User: The target is the glycine cleavage system H protein: MNTPKELRYTKEHEWVRVEGENVRIGITDYAQSELGDIVFVELPEVGAEVTANEPFGSVESVKTVSELYAPISGTVVEVNEALNDHPEYVNESPYDKAWMIVVKPNDLSEIDNLLTAEQYEAMINEG

The starting design is a 92-residue minibinder: SLEALYNRMYRDLRIFVRKLARLNQLLAKRARGERLSREEREEIERLKREIRELIPILRRQIAESRAMSDKYEEIVQKMEKVIAEAEEALRR

Modelled complex:
């Protein structure tokens, strides 16, 4: 499984890339492999408030429906609308084409609460 | 209109996928040898019934969409794939 070292991760399999004052969020290669072929991605609107560890959207496959949990609190400033027509990007390109939202954090230091790539890899290999 | 048909296809397909996902979770639990509760067994039969009822609706929408245009062929292909998966699940 690909786990880029420059990203931060949640225990719910979201990745976070810091981009200046903002953060970009999606789900990991591990998560998409466990979920199977994604049929729908439901995301919030630009301007929505998200709260750390609370749901912000969902991914839906014929295998399961999974909630997406916000890694950090803040305001959604971009949404990847390509996923409305191309949910398969989540399977094909989880770290590039299938970013989901961009958030302007209330407090960027919350990123320090997230897992490093090493910690995330240790978690998904556990057990 | 064609756009109205697309909106119905999208809405109905999403409902169908959620029902199929729940059915597949219950069928996978049974396939692993785990004991199902009475409620879970009843849910399987209810989901199968609901899915069977939705298939002809989705197929009618597919036929209607193709008769009007090939503009929405991408969602049509997705609907056909999901229907095939549902038909397999219904046999379990």
């Amino acid at each position: 499984m690909n786990t880029p070292k420059e990203l931060r991760y949640t225990k719910e399999h979201e990745w976070v890339r810091v981009e200046g004052e903002n953060v970009r969020i999606g789900i990991t290669d591990y998560a998409q492999s466990e979920l199977g072929d994604i049929v729908f991605v439901e995301l919030p609107e630009v301007g929505a408030e998200v709260t750390a560890n609370e749901p912000f959207g969902s991914v839906e496959s014929v295998k399961t429906v999974s909630e997406l949990y916000a890694p950090i609190s803040g305001t959604v400033v971009e949404v990847n609308e390509a996923l409305n027509d191309h949910p398969e990007y989540v399977n094909e390109s989880p770290y590039d084409k299938a970013w989901m939202i961009v958030v302007k954090p209330n407090d960027l230091s919350e990123i320090d609460n997230l897992l490093t790539a090493e910690q995330y890899e240790a978690m998904i290999n556990e057990g | 209109s064609l756009e109205a048909l697309y909106n119905r296809m999208y809405r109905d397909l999403r409902i169908f996928v959620r029902k199929l996902a729940r059915l597949n979770q219950l069928l996978a639990k049974r396939a692993r040898g785990e004991r199902l509760s009475r409620e879970e067994r009843e849910e399987i039969e209810r989901l199968k019934r609901e899915i069977r009822e939705l298939i002809p609706i989705l197929r009618r929408q597919i036929a209607e969409s193709r008769a009007m245009s090939d503009k929405y062929e991408e969602i049509v292909q997705k609907m056909e794939k999901v229907i095939a998966e549902a038909e397999e699940a219904l046999r379990r």

How does it sit on the target?

Expert: It uses its first and third helices. On helix 1, Tyr10, Leu13, Arg14 and Val17 gather around the target's Phe40, while Arg14 and Arg18 form salt bridges with target glutamates. Further along, Leu20, Ala21 and Asn24 meet the target loop carrying Val62. From helix 3, Lys78 reaches the target's Val39, Lys81 pairs with its Asp37, and Val82 rests on its Val62.

The structures and binding outcomes here are all in silico predictions, with designs compared by a model's interface score. Substitutions are always in the binder, and the residues they contact belong to the target. Each mutant is built on and compared with the incumbent, the best design so far.

User: What does R14N/A21D do?

Expert: Arg14 lies against Phe40 and forms salt bridges with Glu42 and Glu60, while Ala21 sits against Val62 and Thr64. Computed binding goes down sharply, and no reliable pose emerges. Losing a positive charge beside the glutamates or pushing a carboxylate against Val62 could each be responsible.

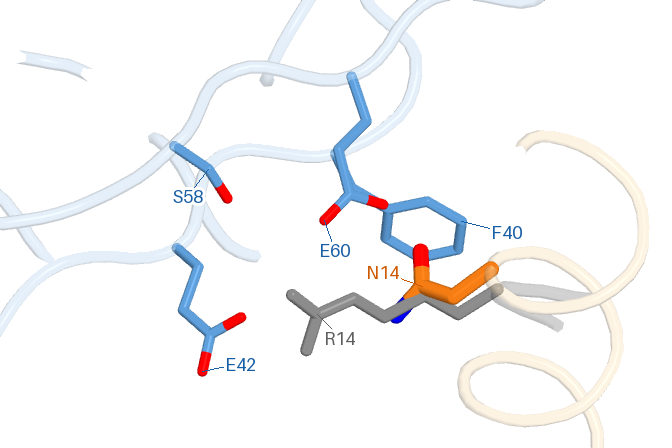
R14N overlaid on the earlier pose near Phe40, Glu42 and Glu60, with the old side chain gray, the new one orange and target residues blue. In every panel, a dashed line is a polar contact in that particular model; the discussion ignores those that don't recur across predictions.

User: And K78R, on helix 3?

Expert: Lys78 touches Val39 and hydrogen-bonds to its backbone. Predicted affinity increases, so K78R is carried forward. Arg78 keeps the backbone bond and now packs against Pro87, probably because its longer side chain and flat guanidinium group can reach both.

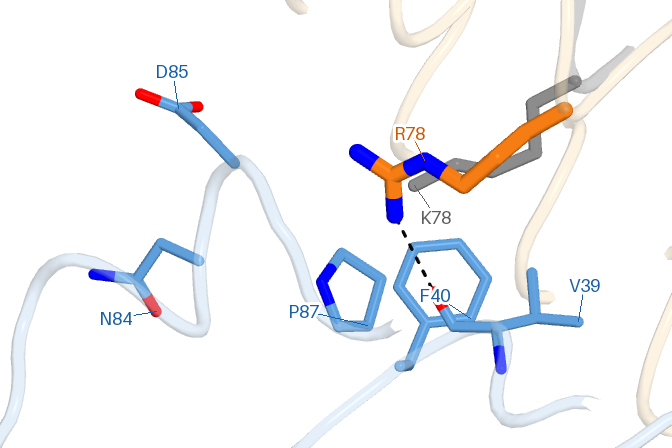
K78R among the target's Val39, Phe40, Asn84, Asp85 and Pro87.

User: What if R14Q replaces the arginine that pairs with Glu42 and Glu60?

Expert: Computed binding is about level, and the incumbent stays. Gln14 still lies against Phe40 and Glu60, and it hydrogen-bonds to both glutamates. In this design, neutral hydrogen bonds appear able to stand in for the salt bridges.

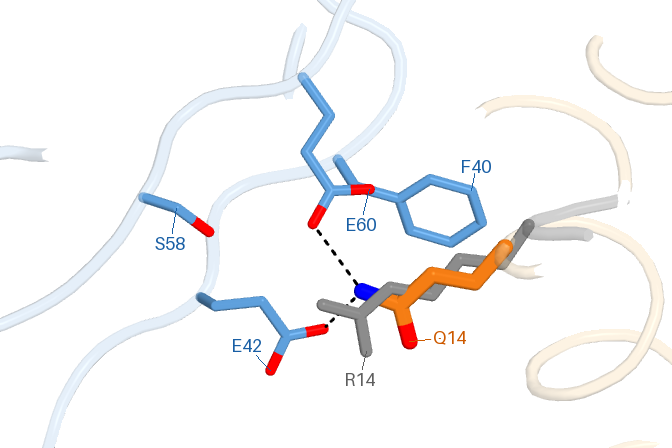
R14Q with the target's Phe40, Glu42, Ser58 and Glu60.

User: How about R14E/E74W?

Expert: Arg14 holds those same salt bridges, and Glu74 sits near the like-charged Glu88. The calculation strongly disfavors this mutant and cannot place it with confidence. Glu14 would plausibly repel the target's glutamates, though the bulky tryptophan may contribute too.

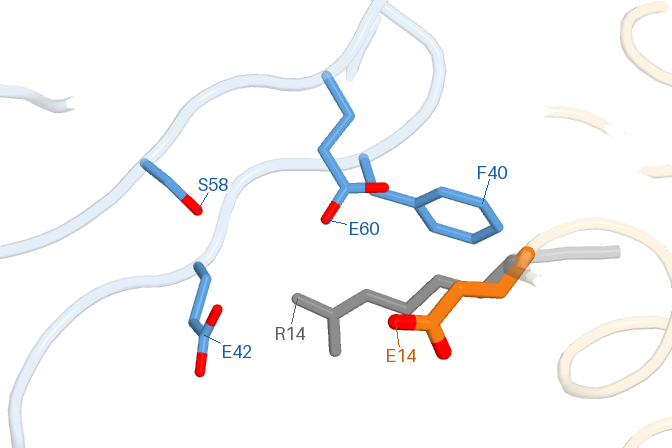
R14E beside the target's Phe40, Glu42 and Glu60.

User: What happens with L20V/N24D?

Expert: Leu20 leans on Val62, and Asn24 hydrogen-bonds to that residue's backbone. Predicted affinity decreases greatly, leaving no dependable pose. Aspartate lacks asparagine's ability to donate a side-chain hydrogen bond, which may matter here, but the two substitutions cannot be separated.

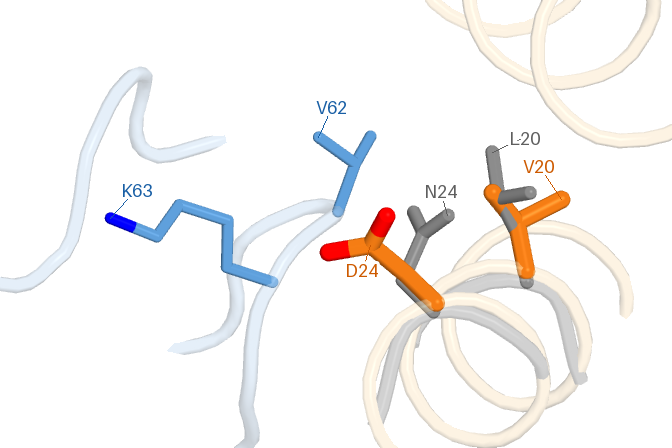
L20V/N24D superimposed on the earlier pose, next to the target's Val62 and Lys63.

User: And I75F/E85D?

Expert: Ile75 has no consistent contact with the target. The binder's Glu85 rests on Val62, close to the like-charged Asp37. This mutant is far superior by the score and becomes the incumbent.

Phe75 reaches Phe40, while the binder's shorter Asp85 only grazes Val62 and no longer crowds Asp37. Arg78 adds packing on Val39 and a hydrogen bond to the backbone of the target's Asp85, and Glu74 is no longer close to Glu88. Aromatic packing and reduced repulsion are both plausible causes, so neither substitution gets sole credit.

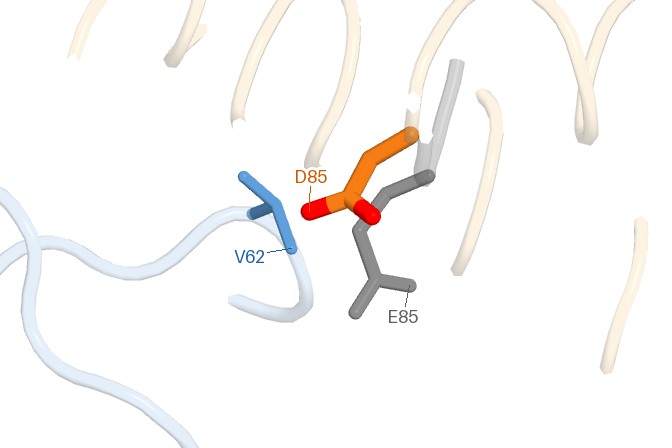
E85D beside the target's Val62.

User: How does R14Q fare on this incumbent?

Expert: Arg14 still contacts Phe40 and pairs with Glu42 and Glu60. This time computed binding goes down steeply, with no trustworthy pose. The earlier tolerance for glutamine evidently depends on the rest of the design, and the contacts do not reveal why.

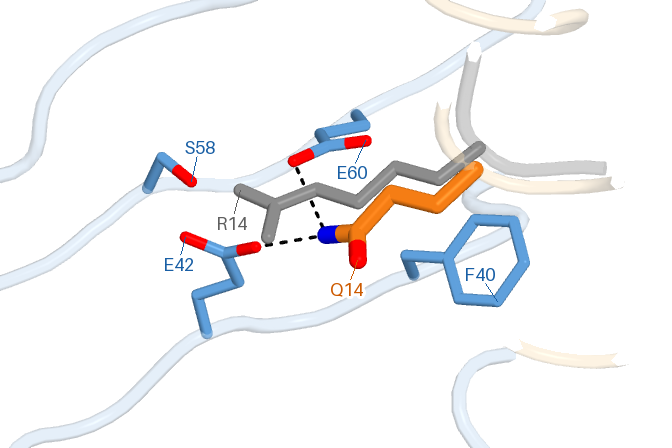
R14Q near the target's Phe40, Glu42 and Glu60.

User: What about two aromatics, R14Y/R78F?

Expert: Arg14 bridges the glutamates. Arg78 packs on Val39 and Pro87 and bonds to the backbones of Val39 and the target's Asp85. The mutant is far inferior by the score, and its placement is uncertain. Neither ring is charged, and phenylalanine cannot make those backbone bonds, so both helices may lose their polar anchors.

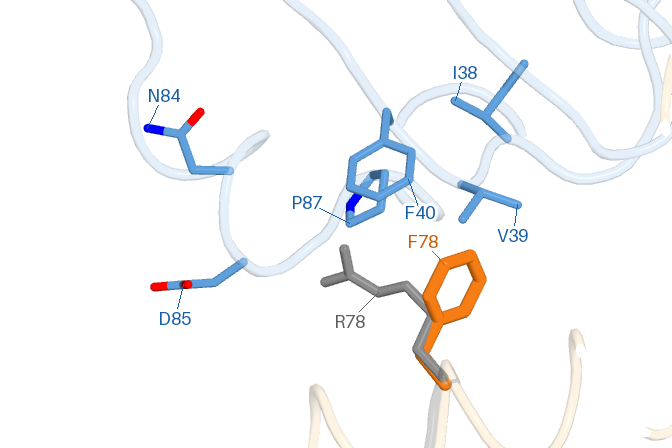
R78F laid onto the earlier pose among the target's Val39, Phe40, Asp85 and Pro87.

User: What does Y10R do?

Expert: Tyr10 touches Phe40 and, in the incumbent, hydrogen-bonds to Glu42. Predicted affinity is essentially unchanged, so the substitution is not kept.

Arg10 bonds to the backbone of Asn84 instead. The binder's Tyr6 gains a hydrogen bond to the target's Asp85, and Arg78 gains a salt bridge with Glu88. Against that, Val17 loses Phe40, Arg78 loses its Val39 backbone bond, and Glu74 is near Glu88 again. The gains and losses seem to cancel.

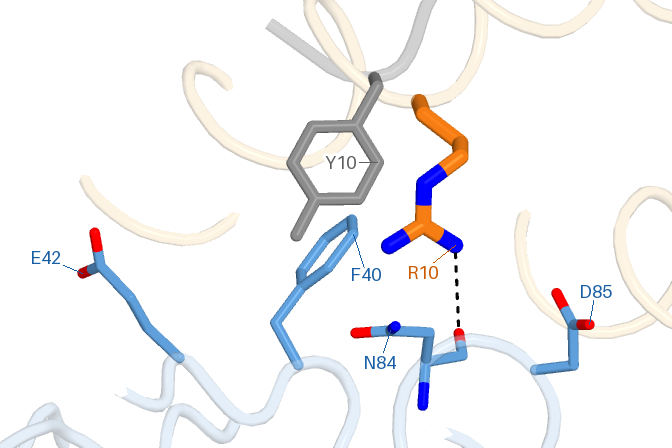
Y10R with the target's Phe40, Glu42, Asn84 and Asp85.

User: And R78L alone?

Expert: Arg78 combines backbone hydrogen bonds with packing on Val39 and Pro87. Leucine is heavily disfavored by the calculation. It retains only the packing on Val39, which suggests that this position needs reach and a hydrogen-bonding tip as well as nonpolar surface.

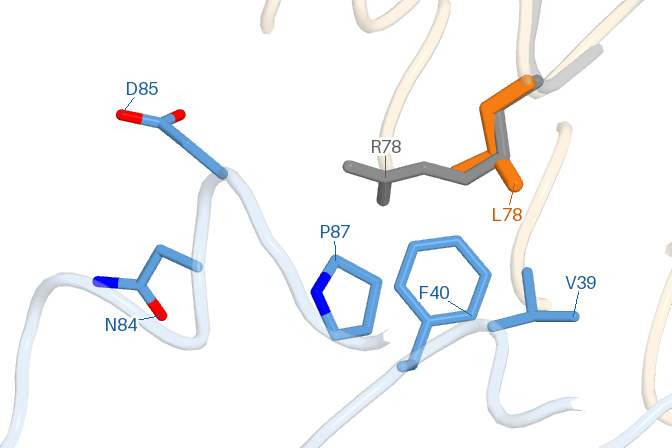
R78L among the target's Val39, Asn84, Asp85 and Pro87.

User: How does R18G/F75H turn out?

Expert: Arg18 forms a salt bridge with Glu60 and lies against Val65, while Phe75 meets Phe40. Predicted affinity decreases drastically, and no convincing pose is found. Glycine removes the side chain and may loosen the helix, and histidine is a more polar partner for Phe40. Either could do the damage.

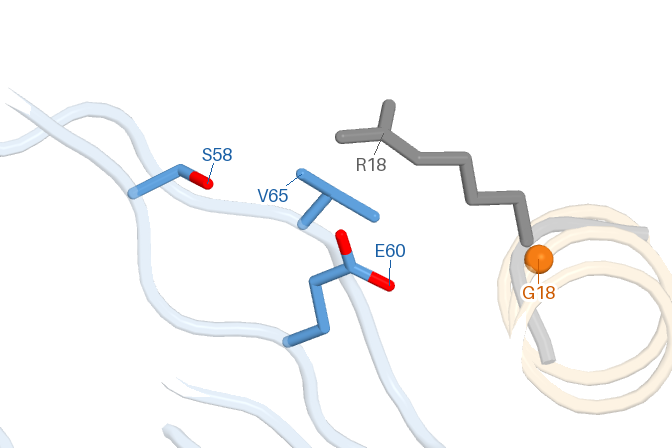
R18G near the target's Ser58, Glu60 and Val65.

User: What if F75I/R78K restores those two starting residues?

Expert: Phe75 contacts Phe40, and Arg78 spans Val39, Pro87 and the target's Asp85. Computed binding goes down a long way. Ile75 makes no lasting contact, and Lys78 touches Pro87 and pairs with Glu88 but lacks the backbone bonds. The binder's Asp85 is still present, so it apparently cannot sustain the earlier gain by itself.

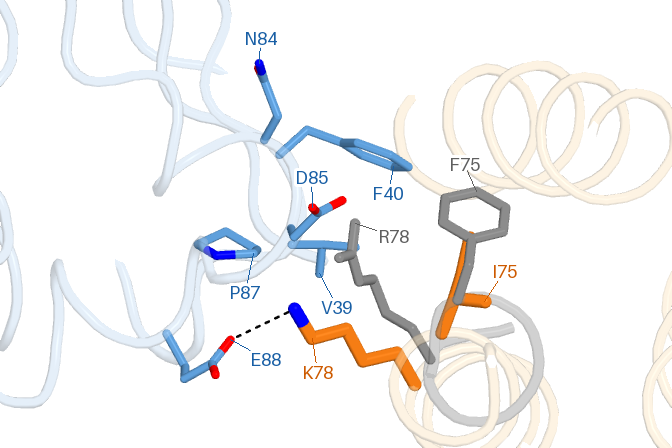
F75I/R78K with the target's Val39, Phe40, Pro87 and Glu88.

User: And R14N/L20R?

Expert: Arg14 pairs with Glu42 and Glu60, and Leu20 rests on Val62. The calculation disfavors this by a wide margin and yields no credible pose. Asparagine may be too short for the glutamates, and arginine may suit the nonpolar Val62 poorly, but their shares are unknown.

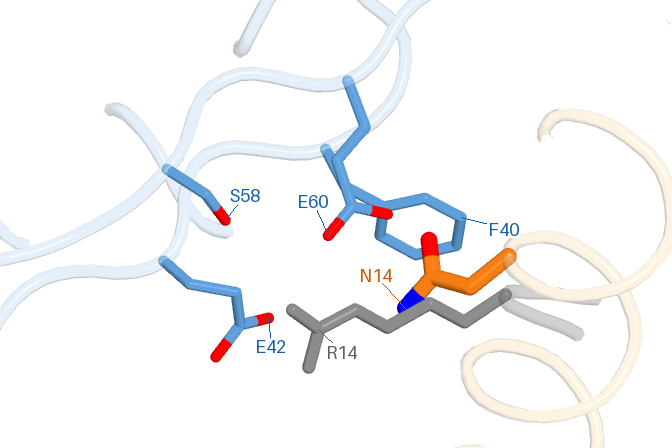
R14N overlaid on the earlier pose by the target's Phe40, Glu42 and Glu60.

User: What about R18V, at the arginine that contacts Glu60 and Val65?

Expert: The mutant is much inferior by the score. Val18 scarcely reaches either residue, and the salt bridge is gone. As the only substitution, it points to a need for length and probably positive charge here.

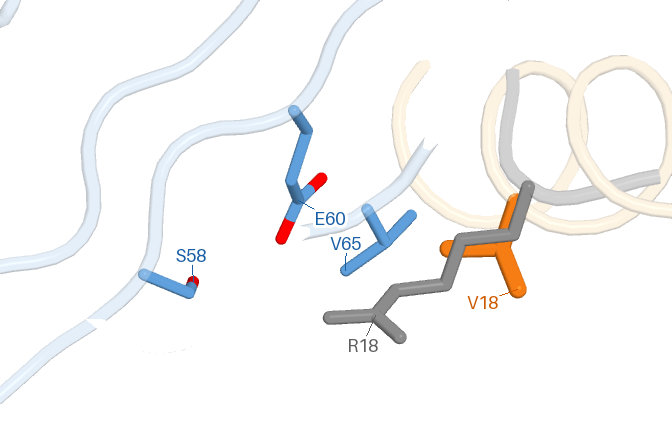
R18V with the target's Ser58, Glu60 and Val65.

User: What happens when Y10R/L20V are combined?

Expert: Tyr10 contacts Phe40 and Glu42, and Leu20 contacts Val62. Computed binding goes up, making this the new incumbent.

Arg10 again bonds to the Asn84 backbone and Tyr6 to the target's Asp85, while Arg78 gives up its Val39 backbone bond and Glu74 nears Glu88. Val20 stays on Val62, and Val17 gains contact with Ser61. Since Y10R alone is neutral, L20V seems to make the difference in this pairing, perhaps by letting helix 1 settle closer. That also casts suspicion on N24D in the earlier L20V/N24D mutant, although the background differs.

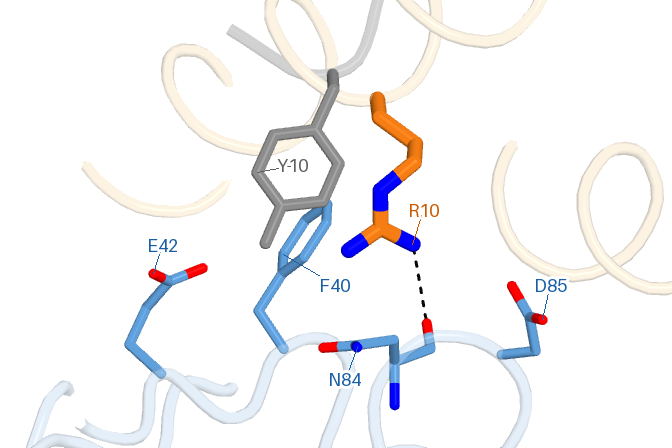
Y10R beside the target's Phe40, Glu42, Asn84 and Asp85.

User: How about R14E/A21V?

Expert: Arg14 still pairs with the glutamates, and Ala21 fits against Val62 and Thr64. Predicted affinity decreases sharply, without a reliable pose. Charge repulsion at position 14 and crowding at position 21 are both reasonable explanations.

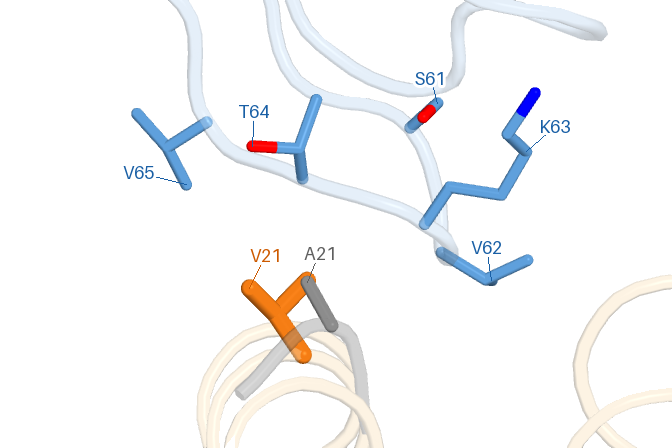
A21V by the target's Ser61, Val62, Lys63, Thr64 and Val65.

User: And R14Q on the present incumbent, where Arg14 contacts Phe40, Glu42 and Glu60?

Expert: It is strongly disfavored by the calculation. Gln14 hydrogen-bonds to both glutamates and packs on Phe40 and Glu60, much as it does in the design that tolerates it. Elsewhere, Arg18 trades packing on Val65 for Glu60, Arg78 loses Val39, and Glu74 moves away from Glu88. The salt bridges may help hold the improved designs in position, though these shifts only partly explain the drop.

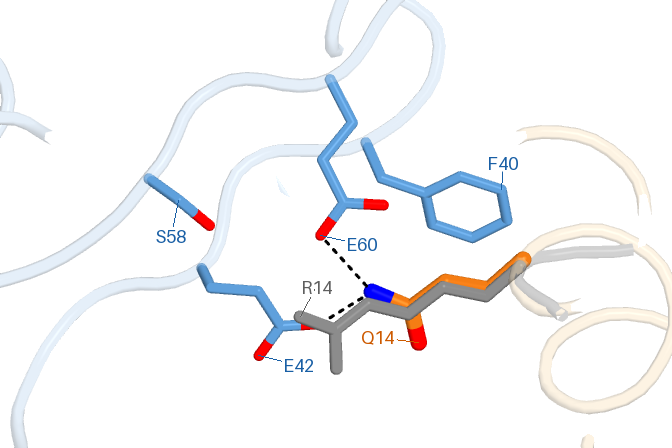
R14Q among the target's Phe40, Glu42, Ser58 and Glu60.

User: What does L13F/R18Y do?

Expert: Leu13 packs on Phe40, and Arg18 contacts Glu60 and Val65. Computed binding goes down substantially. Phe13 keeps Phe40 and Tyr18 keeps Val65, but the Glu60 salt bridge disappears. Arg10 gains Phe40 and Glu74 bonds to His86, while Tyr6, Val17 and the binder's Asp85 each lose a contact. The missing salt bridge fits the R18V result, though Phe13 may share the blame.

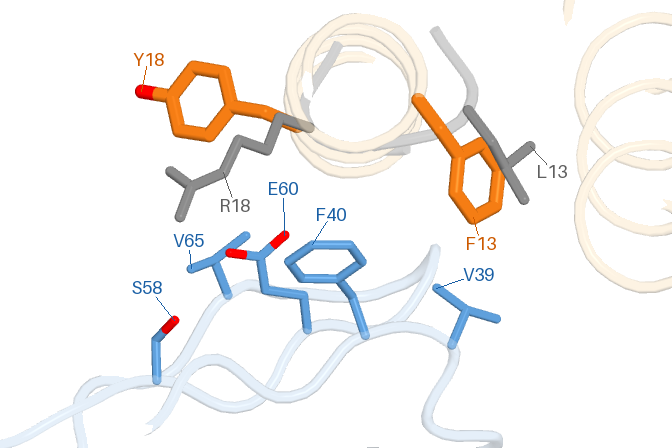
L13F/R18Y with the target's Val39, Phe40, Glu60 and Val65.

User: And A21V/V82A?

Expert: Ala21 sits against Val62 and Thr64, and Val82 against Val39 and Val62. This mutant is far inferior by the score and has no well-defined pose. Added bulk on one side of Val62 and a gap on the other could each spoil the fit.

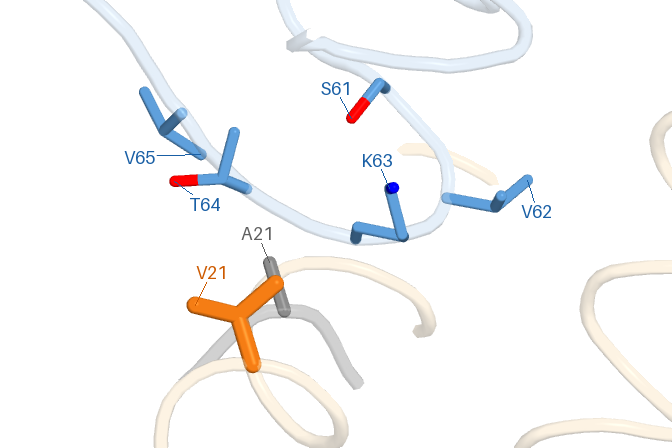
A21V next to the target's Val62, Thr64 and Val65.

User: Which design comes out best, and what does this target want?

Expert: The best carries Y10R/L20V/I75F/K78R/E85D, and its predicted affinity is far above that of the start, with a confidently modelled interface.

Its sequence is: SLEALYNRMRRDLRIFVRKVARLNQLLAKRARGERLSREEREEIERLKREIRELIPILRRQIAESRAMSDKYEEFVQRMEKVIADAEEALRR

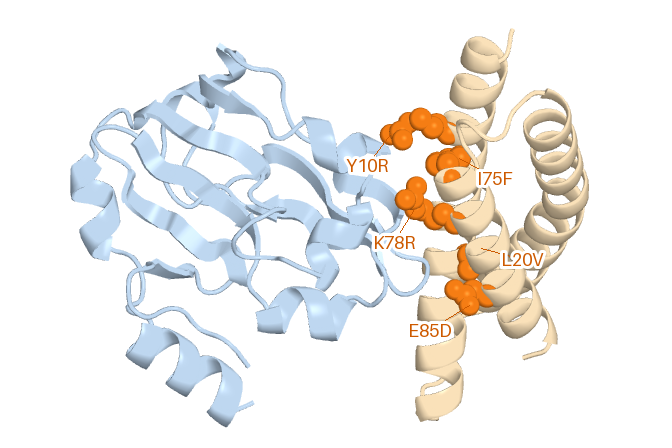
The whole final complex, with the target pale blue, the binder pale orange and side chains that differ from the start as orange spheres.

The predictions favor long, positively charged side chains at three binder positions. Arg14 pairs with the target's Glu42 and Glu60, and Arg18 with Glu60. Arg78 packs on Val39 and Pro87, pairs with Glu88 and bonds to the backbone of the target's Asp85.

Around these, they favor close nonpolar packing: the binder's Leu13 and Val17 on Phe40, and Val20, Ala21 and Val82 around Val62. Asn24 and Arg10 add hydrogen bonds to the target's backbone, although Arg10 brings no gain alone. Phe75 and the binder's Asp85 arrive together with a large computed gain, but Phe75's contact with Phe40 is not a steady part of the final interface, so its role is uncertain.

The calculation argues against shortening or neutralizing the arginines at 14, 18 and 78, even though one earlier design tolerates Gln14. Acidic residues at 14, 21 or 24 and extra bulk at 21 also look best avoided, with the caveat that each appears only alongside another substitution.